# A helical minibinder against a DUF3151 domain-containing protein

A tryptophan, flanked by alanines and a proline, marks the binding site on this DUF3151 domain-containing protein. Around it lies a largely helical surface edged with charged side chains, which an 88-residue minibinder approached with two helices. No binding was measured: every structure and outcome here came from computational prediction.

Target sequence: MTIHENLLGGPPPTHLPDDPEPRELLAKGTSPAEVAGRYPASSLAWAQLADDAFERGAAVESYAYARTGYHRGLDALRRSGWKGHGPVPWEHEPNRGFLRALHALARAAQAIGEQEEYERCTQFLKDSSEAAARTLG

Starting binder: GDDDDDDDDDDDDSLSLYLFALAIAAILNNANNDDDGGDGDGEYTAKILKIMVKDFFKYYRDIENLDPDELKRILRRLRRLARRRRRS

In silico complex, binder last:
Amino acid sequence: MTIHENLLGGPPPTHLPDDPEPRELLAKGTSPAEVAGRYPASSLAWAQLADDAFERGAAVESYAYARTGYHRGLDALRRSGWKGHGPVPWEHEPNRGFLRALHALARAAQAIGEQEEYERCTQFLKDSSEAAARTLG
Amino acid sequence: GDDDDDDDDDDDDSLSLYLFALAIAAILNNANNDDDGGDGDGEYTAKILKIMVKDFFKYYRDIENLDPDELKRILRRLRRLARRRRRS
Repeated sequence: MTIHENLLGGPPPTHLPDDPEPRELLAKGTSPAEVAGRYPASSLAWAQLADDAFERGAAVESYAYARTGYHRGLDALRRSGWKGHGPVPWEHEPNRGFLRALHALARAAQAIGEQEEYERCTQFLKDSSEAAARTLG
Repeated sequence: GDDDDDDDDDDDDSLSLYLFALAIAAILNNANNDDDGGDGDGEYTAKILKIMVKDFFKYYRDIENLDPDELKRILRRLRRLARRRRRS
């Protein structure tokens, strides 16, 4: 049964598979640089790097980390059936690394004066998950 | 005002990729100039930078279907436009 549905309320949500090891390492206090180096597919680790850099005032560094997490998240979404759009629910915890990276990318883009990228990423976040946009925004 | 060819400028994607390249370069520069002697993450800092550089070229190529020579042309064009604004 093909998922090529005509819109009945939008495309189906995408639920990334769980990846608990980078999440657990971050929770134990392992540095995000180590976690990203060991688990480079983890958008969560890159998003944490982006958040930390932004807190230091290093918006350009934050942008690079956020974009990496964003791209890695897009790869994972596509591998899970995402077709370039549709919901990525915040309520599904394995999705949160991508959503946090996308938010961090929008935030860093705005801080460095990239207004069009900020607007695109902010809208993309809302389209993906209104709950993420409210929680992070 | 030059509305007759407002689509010949696809700056969004090329500027985003240019910015990503500059951001990676800024991280490299900070890692080399770190005066605090490293905080024990030096090995992983170098590793994640290599990952980000590889990702830049992978995703740039996958999204834009461009090779590195196309990136060089984009960067050269931006430099040329900046120079011509100062005169003539």

At the start, the binder's Ile48, Ile51 and Met52, on helix 2, gathered around the target's Trp46, while helix 1 ran along the target's Tyr63 and Ala64. Each variant was compared with its parent, the best design so far. Below, replacements are always in the binder, and residues in three-letter form belong to the target unless assigned to the binder.

## The flanks, from Tyr63 to Arg72

The first variant changed serine 16 to glutamate, leucine 19 to threonine, tyrosine 44 to isoleucine and tyrosine 59 to phenylalanine. The serine had grazed Tyr63, Arg67 and Glu117, and the leucine had rested on Tyr63, Ile112 and Glu114. Tyrosine 44 had covered Ala33 and Glu34, while tyrosine 59 met His71 and hydrogen-bonded to Asp75. The set was predicted to diminish binding. No reliable placement emerged, leaving the cause open.

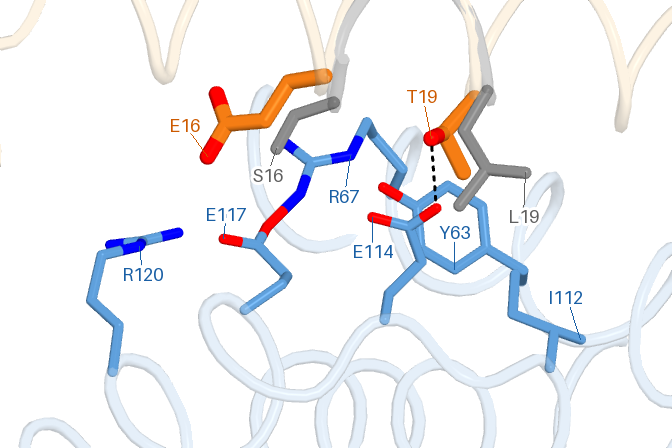
Leucine 19 to threonine and serine 16 to glutamate near Tyr63, Arg67 and Glu114, with old side chains gray, new ones orange and target residues blue. Only one of the repeated predictions is pictured each time, with dashes for its possible hydrogen bonds; the text follows the consensus of the predictions, so the two can differ.

Isoleucine 48 to methionine and isoleucine 51 to valine were combined with tyrosine 59 to phenylalanine. Both isoleucines had touched Trp46, the first also meeting Ala33 and Ala36, the second Pro40; the tyrosine had engaged His71 and Asp75. The result was a large predicted loss, with no dependable pose. A more flexible side chain beside a shorter one may have loosened the fit around Trp46.

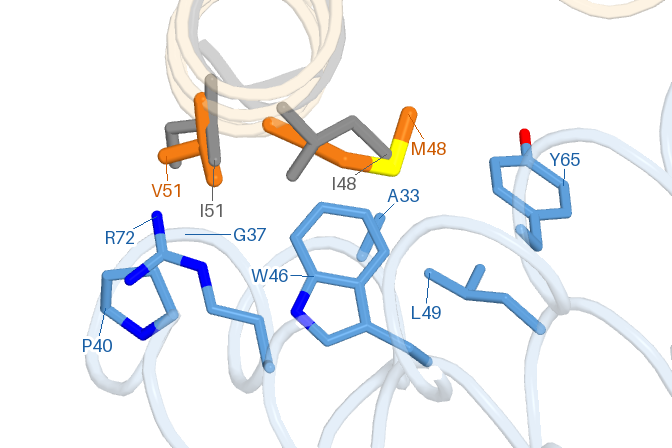
Isoleucine 48 to methionine and isoleucine 51 to valine around Ala33, Pro40 and Trp46.

Next came leucine 19 to threonine, isoleucine 27 to valine and threonine 45 to methionine. The leucine had lain against Tyr63, Ile112 and Glu114, and the isoleucine against Glu61 and Tyr65; the threonine had no lasting partner. This variant came out ahead in the prediction and became the parent. Threonine 19 gave up Ile112 but hydrogen-bonded to Glu114, valine kept the old contacts, and methionine brushed Ala33 and Tyr65. The binder's Ala23 also reached Tyr63, so smaller side chains may have let helix 1 settle closer.

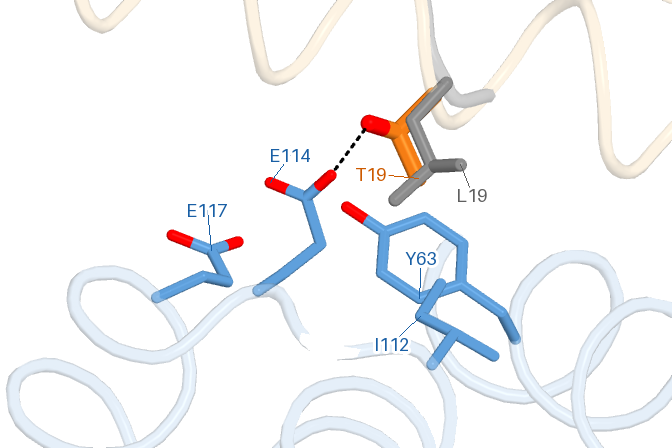
Leucine 19 to threonine among Tyr63, Ile112 and Glu114.

The following variant changed aspartate 12 to arginine, leucine 15 to arginine, lysine 54 to glutamate and aspartate 55 to threonine. Positions 12 and 54 had lacked steady contacts, the leucine had skimmed Glu114, and aspartate 55 had formed a salt bridge with Arg72. The combination was predicted to boost binding and was carried forward. Arginine 12 lay against Arg120, and arginine 15 met Glu114 and paired with Glu116. Glutamate 54 took over the Arg72 salt bridge, while threonine 55 hydrogen-bonded to Arg72 and touched Thr68 and His71. Better charge matching and added packing probably shared the credit.

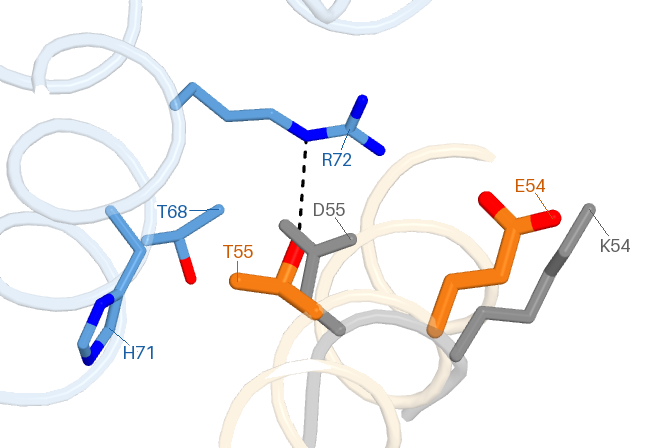
Aspartate 55 to threonine and lysine 54 to glutamate beside Thr68, His71 and Arg72.

Threonine 19 to valine, phenylalanine 20 to tryptophan, lysine 58 to aspartate and isoleucine 63 to histidine followed. The threonine had touched Tyr63 and Glu114, the phenylalanine Ala64 and Arg67; the lysine had paired with Asp75, and the isoleucine sat in a loop without steady contact. The set was predicted to be neutral, and the parent stayed. Valine kept its neighbors, tryptophan traded Ala64 for His71, and histidine found no partner. The Asp75 bridge disappeared, as did the contact of the binder's Arg15 with Glu114, suggesting that these were dispensable or compensated.

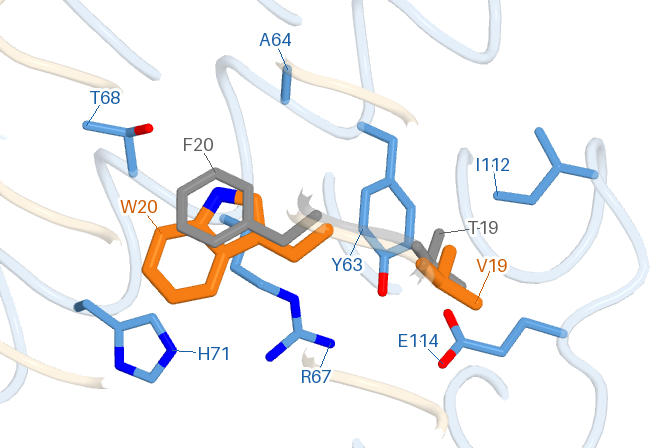
Phenylalanine 20 to tryptophan and threonine 19 to valine along Tyr63, Arg67 and His71.

## The surface around Trp46 and Ala64

Phenylalanine 20 to leucine, lysine 47 to methionine and isoleucine 48 to tryptophan altered side chains that had rested, respectively, on Ala64 and Arg67, on Gly37, and on Ala33, Ala36 and Trp46. The variant ranked far worse in the prediction and could not be placed with confidence. An indole ring may have been too bulky for the isoleucine's space.

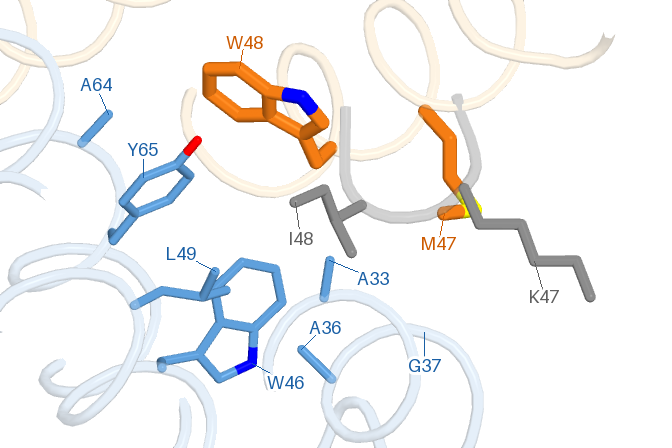
Isoleucine 48 to tryptophan and lysine 47 to methionine, overlaid on the parent's pose near Ala36, Gly37 and Trp46.

Another variant changed serine 16 to valine, valine 27 to tryptophan and methionine 52 to tyrosine. The serine had lightly touched Tyr63, Arg67 and Glu117, valine 27 had met Glu61 and Tyr65, and the methionine had reached among Trp46, Ala64, Tyr65 and Thr68. A large predicted loss followed. The pose was uncertain, but rigid rings at 27 and 52 could have held the helices off the surface.

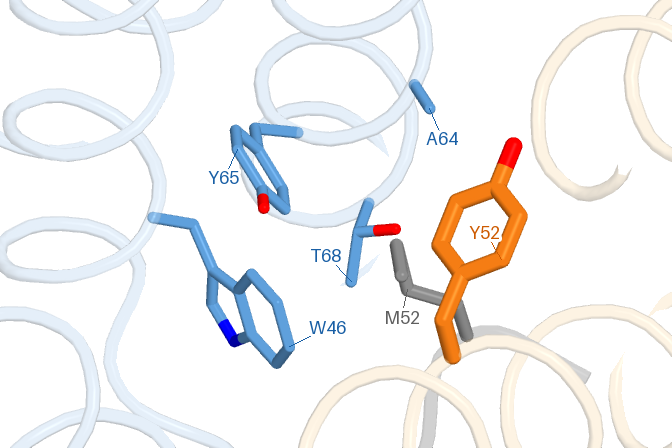
Methionine 52 to tyrosine among Trp46, Ala64, Tyr65 and Thr68.

Phenylalanine 20 to tyrosine, alanine 23 to valine and isoleucine 51 to valine each added or removed a single heavy atom. The phenylalanine had contacted Ala64 and Arg67, the alanine Val60, Tyr63 and Ala64, and the isoleucine Gly37, Pro40 and Trp46. Together they were predicted to be strongly deleterious. Tyrosine hydrogen-bonded to Thr68 but left Ala64, and valine 51 lost Gly37. Valine 23 kept its neighbors, yet its bulk may have lifted helix 1, since the binder's Arg15, Val27 and Asn30 all lost contacts.

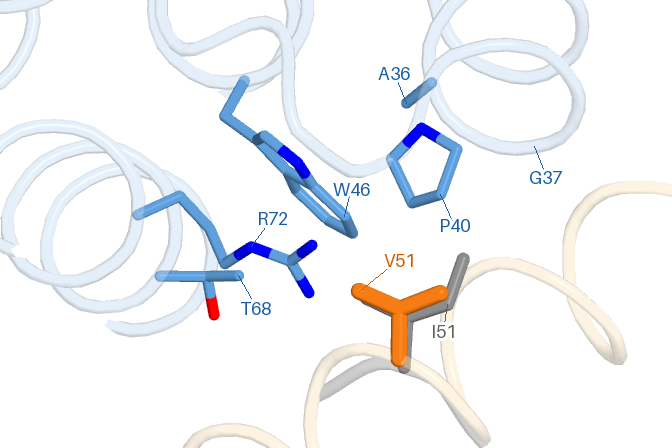
Isoleucine 51 to valine beside Gly37, Pro40 and Trp46.

Valine 27 to aspartate was tried with isoleucine 48 to methionine and methionine 52 to isoleucine. The valine had faced Glu61 and Tyr65, while the other two shared Trp46. This variant fell far behind in the prediction, without a trustworthy pose. Aspartate may have been repelled by Glu61, and the swap in helix 2 preserved composition but probably not shape.

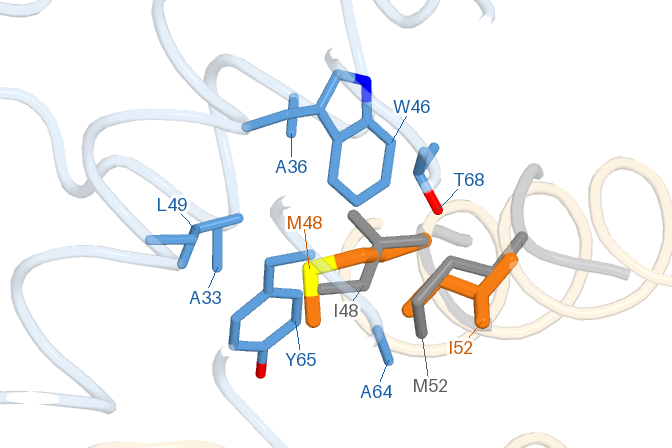
Isoleucine 48 to methionine and methionine 52 to isoleucine around Trp46, Ala64 and Tyr65.

Leucine 22 to glutamate, alanine 23 to leucine, valine 27 to tyrosine and isoleucine 48 to methionine came next. The leucine had grazed Val60, the alanine had sat against Val60, Tyr63 and Ala64, the valine against Glu61 and Tyr65, and the isoleucine against Trp46 and nearby alanines. Predicted binding diminished sharply, and no clear pose remained. Crowding at 23 and 27 was one plausible cause.

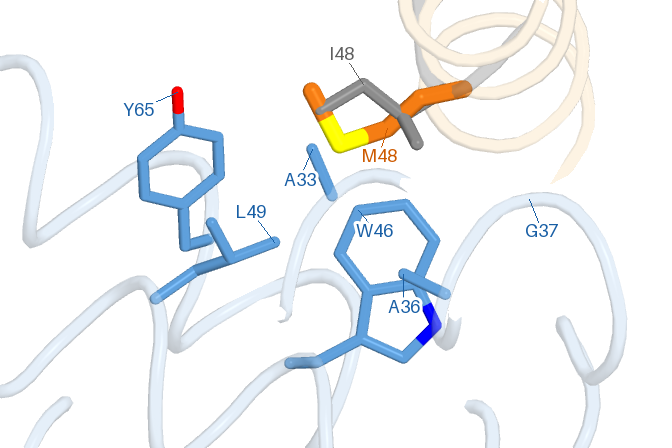
Isoleucine 48 to methionine near Ala33, Ala36 and Trp46.

The next set was leucine 22 to alanine, isoleucine 48 to phenylalanine and threonine 55 to asparagine. The leucine had skimmed Val60, the isoleucine had touched Ala33, Ala36 and Trp46, and the threonine had engaged Thr68, His71 and Arg72. The prediction ranked it far worse. Phenylalanine additionally reached Leu49 and Tyr65, asparagine hydrogen-bonded to His71 instead of Arg72, and alanine 22 lost contact. The binder shifted: its Phe20 and Tyr59 gained contacts, but its Ala23 left Val60 and Tyr63. The ring may have won new neighbors by displacing the rest.

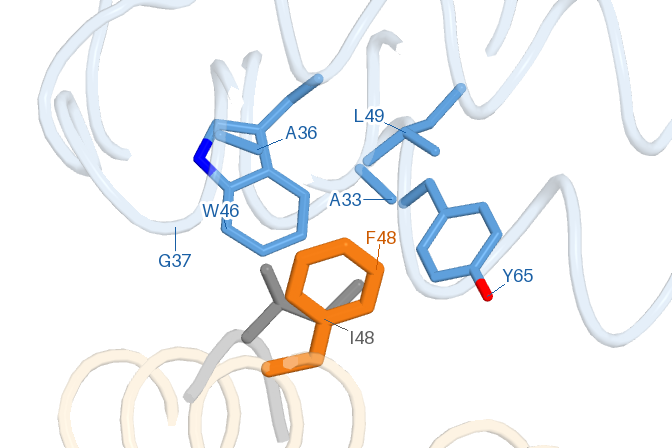
Isoleucine 48 to phenylalanine among Trp46, Leu49 and Tyr65.

Arginine 12 to lysine and arginine 15 to tyrosine accompanied isoleucine 48 to tyrosine and methionine 52 to asparagine. The first arginine had met Arg120, the second Glu114 and Glu116, and the two hydrophobic residues had flanked Trp46. The predicted loss was large, with no credible placement. Polar groups may have suited that nonpolar patch poorly, and position 15 could no longer form a salt bridge.

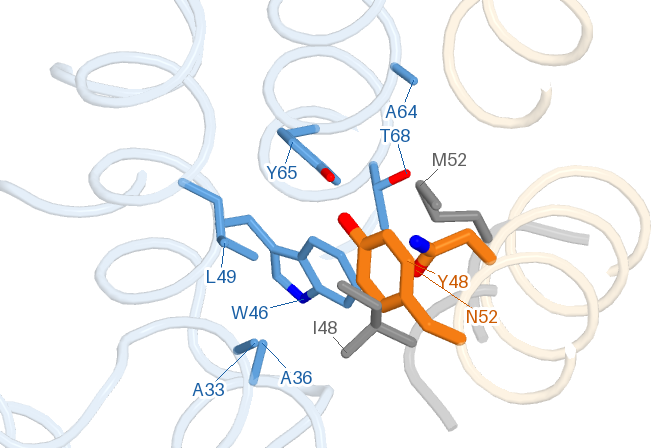
Isoleucine 48 to tyrosine and methionine 52 to asparagine, superimposed on the parent's pose around Trp46, Tyr65 and Thr68.

Arginine 12 to serine, methionine 45 to leucine and methionine 52 to alanine followed. The arginine had rested on Arg120, methionine 45 had brushed Ala33 and Tyr65, and methionine 52 had spanned Trp46, Ala64, Tyr65 and Thr68. The variant came out far behind in the prediction. Serine, leucine and alanine made only faint contact with Arg120, Tyr65 and Thr68, respectively. Although the binder's Ile48 gained Leu49, the space vacated at 52 was the likeliest cost.

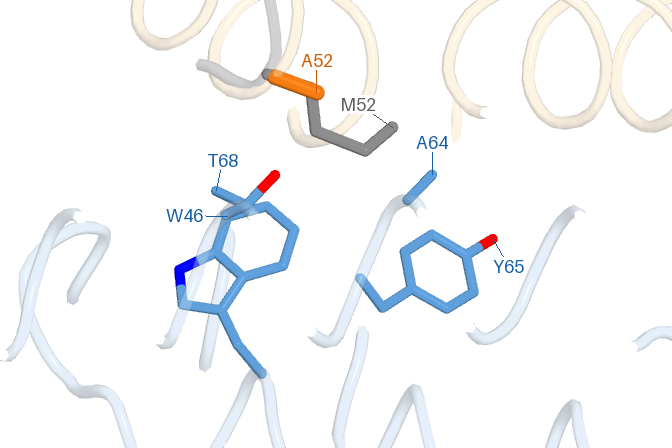
Methionine 52 to alanine beside Trp46, Ala64, Tyr65 and Thr68.

A further variant changed threonine 19 to valine, alanine 23 to valine, tyrosine 44 to isoleucine and isoleucine 48 to arginine. The first two had shared Tyr63, the tyrosine had covered Ala33 and Glu34, and the isoleucine had lain against Ala33, Ala36 and Trp46. The set was predicted to diminish binding greatly and yielded no reliable pose. Burying a charge beside Trp46 would probably have been costly.

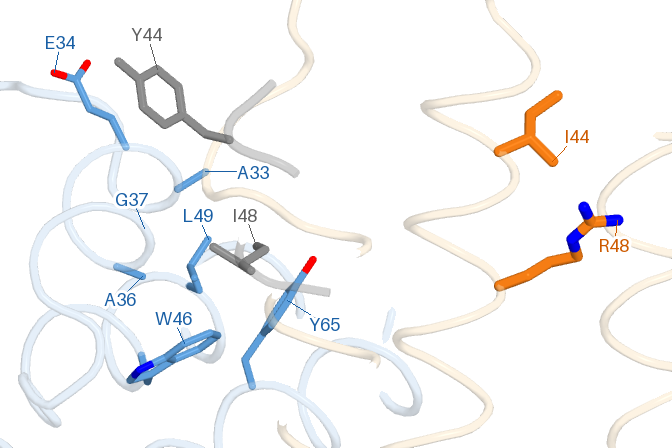
Isoleucine 48 to arginine and tyrosine 44 to isoleucine, laid over the parent's pose near Ala33, Glu34 and Trp46.

Alanine 23 to arginine came with tyrosine 44 to isoleucine, lysine 47 to arginine and glutamate 54 to aspartate. The alanine had nestled against Val60, Tyr63 and Ala64, the tyrosine had met Ala33 and Glu34, the lysine Gly37, and the glutamate Arg72. This too was a large predicted loss with an unresolved pose. Arginine probably found little room at 23.

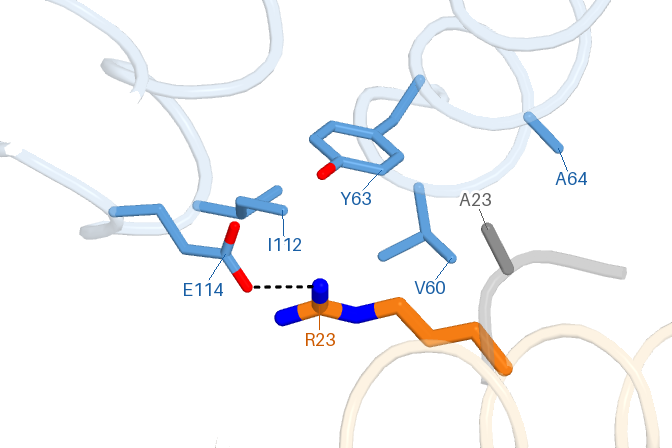
Alanine 23 to arginine against Val60, Tyr63 and Ala64.

## Helix 1 along Arg67

Serine 16 to tyrosine and methionine 45 to glutamine were joined to threonine 19 to valine and phenylalanine 20 to tryptophan. The serine and methionine had made only glancing contacts; the threonine had touched Tyr63 and Glu114, the phenylalanine Ala64 and Arg67. The variant ranked worse in the prediction. Tyrosine lay against Arg67 and Glu117, tryptophan again exchanged Ala64 for His71, and the others kept their neighbors. Because the replacements at 19 and 20 had appeared in a neutral variant, suspicion fell on 16 or 45, though the contacts offered no explanation.

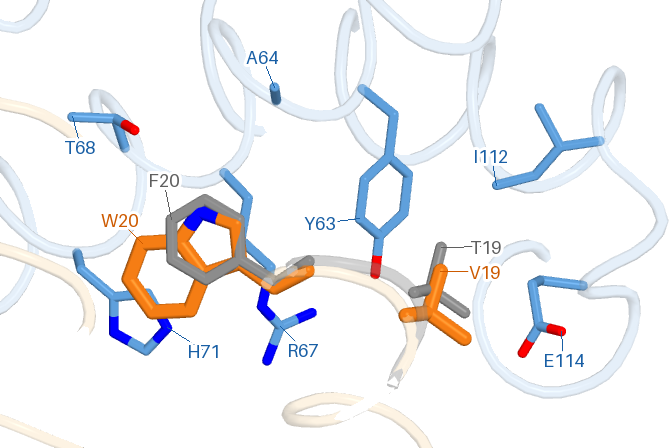
Phenylalanine 20 to tryptophan and threonine 19 to valine near Tyr63, Ala64, Arg67 and His71.

Arginine 12 to serine, phenylalanine 20 to proline and leucine 22 to tryptophan replaced residues that had touched Arg120, Ala64 and Arg67, and, faintly, Val60. They were predicted to be highly deleterious. Serine lost contact, proline merely grazed Tyr63, tryptophan still only skimmed Val60, and the binder's Arg15 left Glu114. Proline removed the aromatic contact and probably also disturbed the helix.

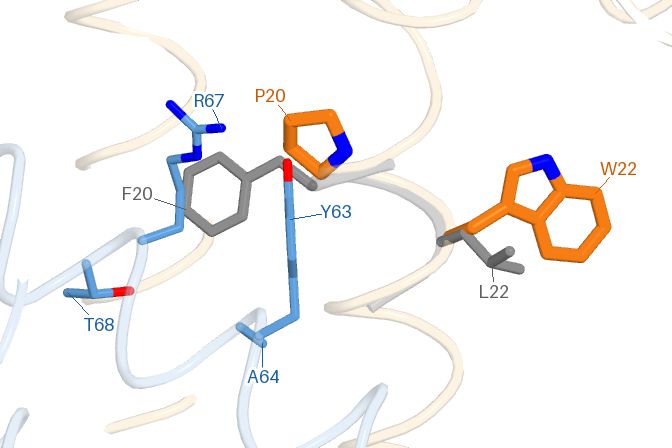
Phenylalanine 20 to proline and leucine 22 to tryptophan near Tyr63, Ala64 and Arg67.

Serine 16 to glutamate was paired with asparagine 30 to lysine and tyrosine 59 to phenylalanine. The serine had brushed Tyr63, Arg67 and Glu117, the asparagine had hydrogen-bonded to Glu61, and the tyrosine had rested on His71. The combination was predicted to be beneficial and was kept. Glutamate formed salt bridges with Arg67 and Arg120, which plausibly outweighed its closeness to Glu117. Lysine lay against Glu61, although near the like-charged Arg56, and phenylalanine met both Arg67 and His71. Three of the first variant's replacements had now appeared in predicted gains, leaving tyrosine 44 to isoleucine the main suspect there.

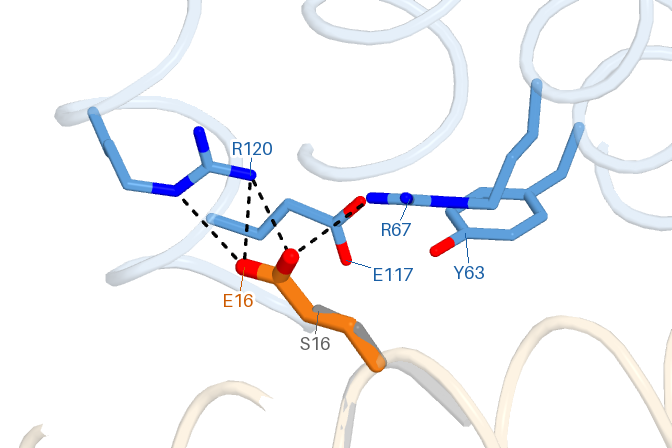
Serine 16 to glutamate among Arg67, Glu117 and Arg120.

## The interface as a whole

That last variant was the best overall, ranking far better than the start with a confidently predicted interface. It carried binder residues Arg12, Arg15, Glu16, Thr19, Val27, Lys30, Met45, Glu54, Thr55 and Phe59 from the three accepted sets.

Final binder: GDDDDDDDDDDRDSRELYTFALAIAAVLNKANNDDDGGDGDGEYMAKILKIMVETFFKFYRDIENLDPDELKRILRRLRRLARRRRRS

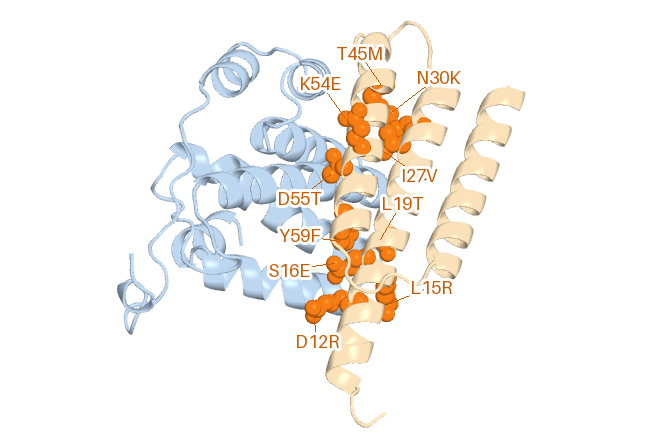
The final complex, with the target pale blue, the binder pale orange and side chains that differ from the start as orange spheres.

No replacement was tested alone, so the preferences are inferences. At the center, the predictions favored the binder's Ile48, Ile51 and Met52 around the target's Trp46, with the binder's Tyr44 over Ala33 and Glu34. On helix 1 they favored alanine at 23, compact residues at 19 and 27, and phenylalanine at 20 against Ala64 and Arg67.

At the edges, they favored complementary charge: arginine at 15 near Glu114 and Glu116, glutamate at 16 between Arg67 and Arg120, and glutamate at 54 with threonine at 55 beside Arg72. Phenylalanine at 59 suited Arg67 and His71. They disfavored enlarging position 23, rings or negative charge at 27, proline at 20, and every change of size, shape or polarity tried in the trio around Trp46.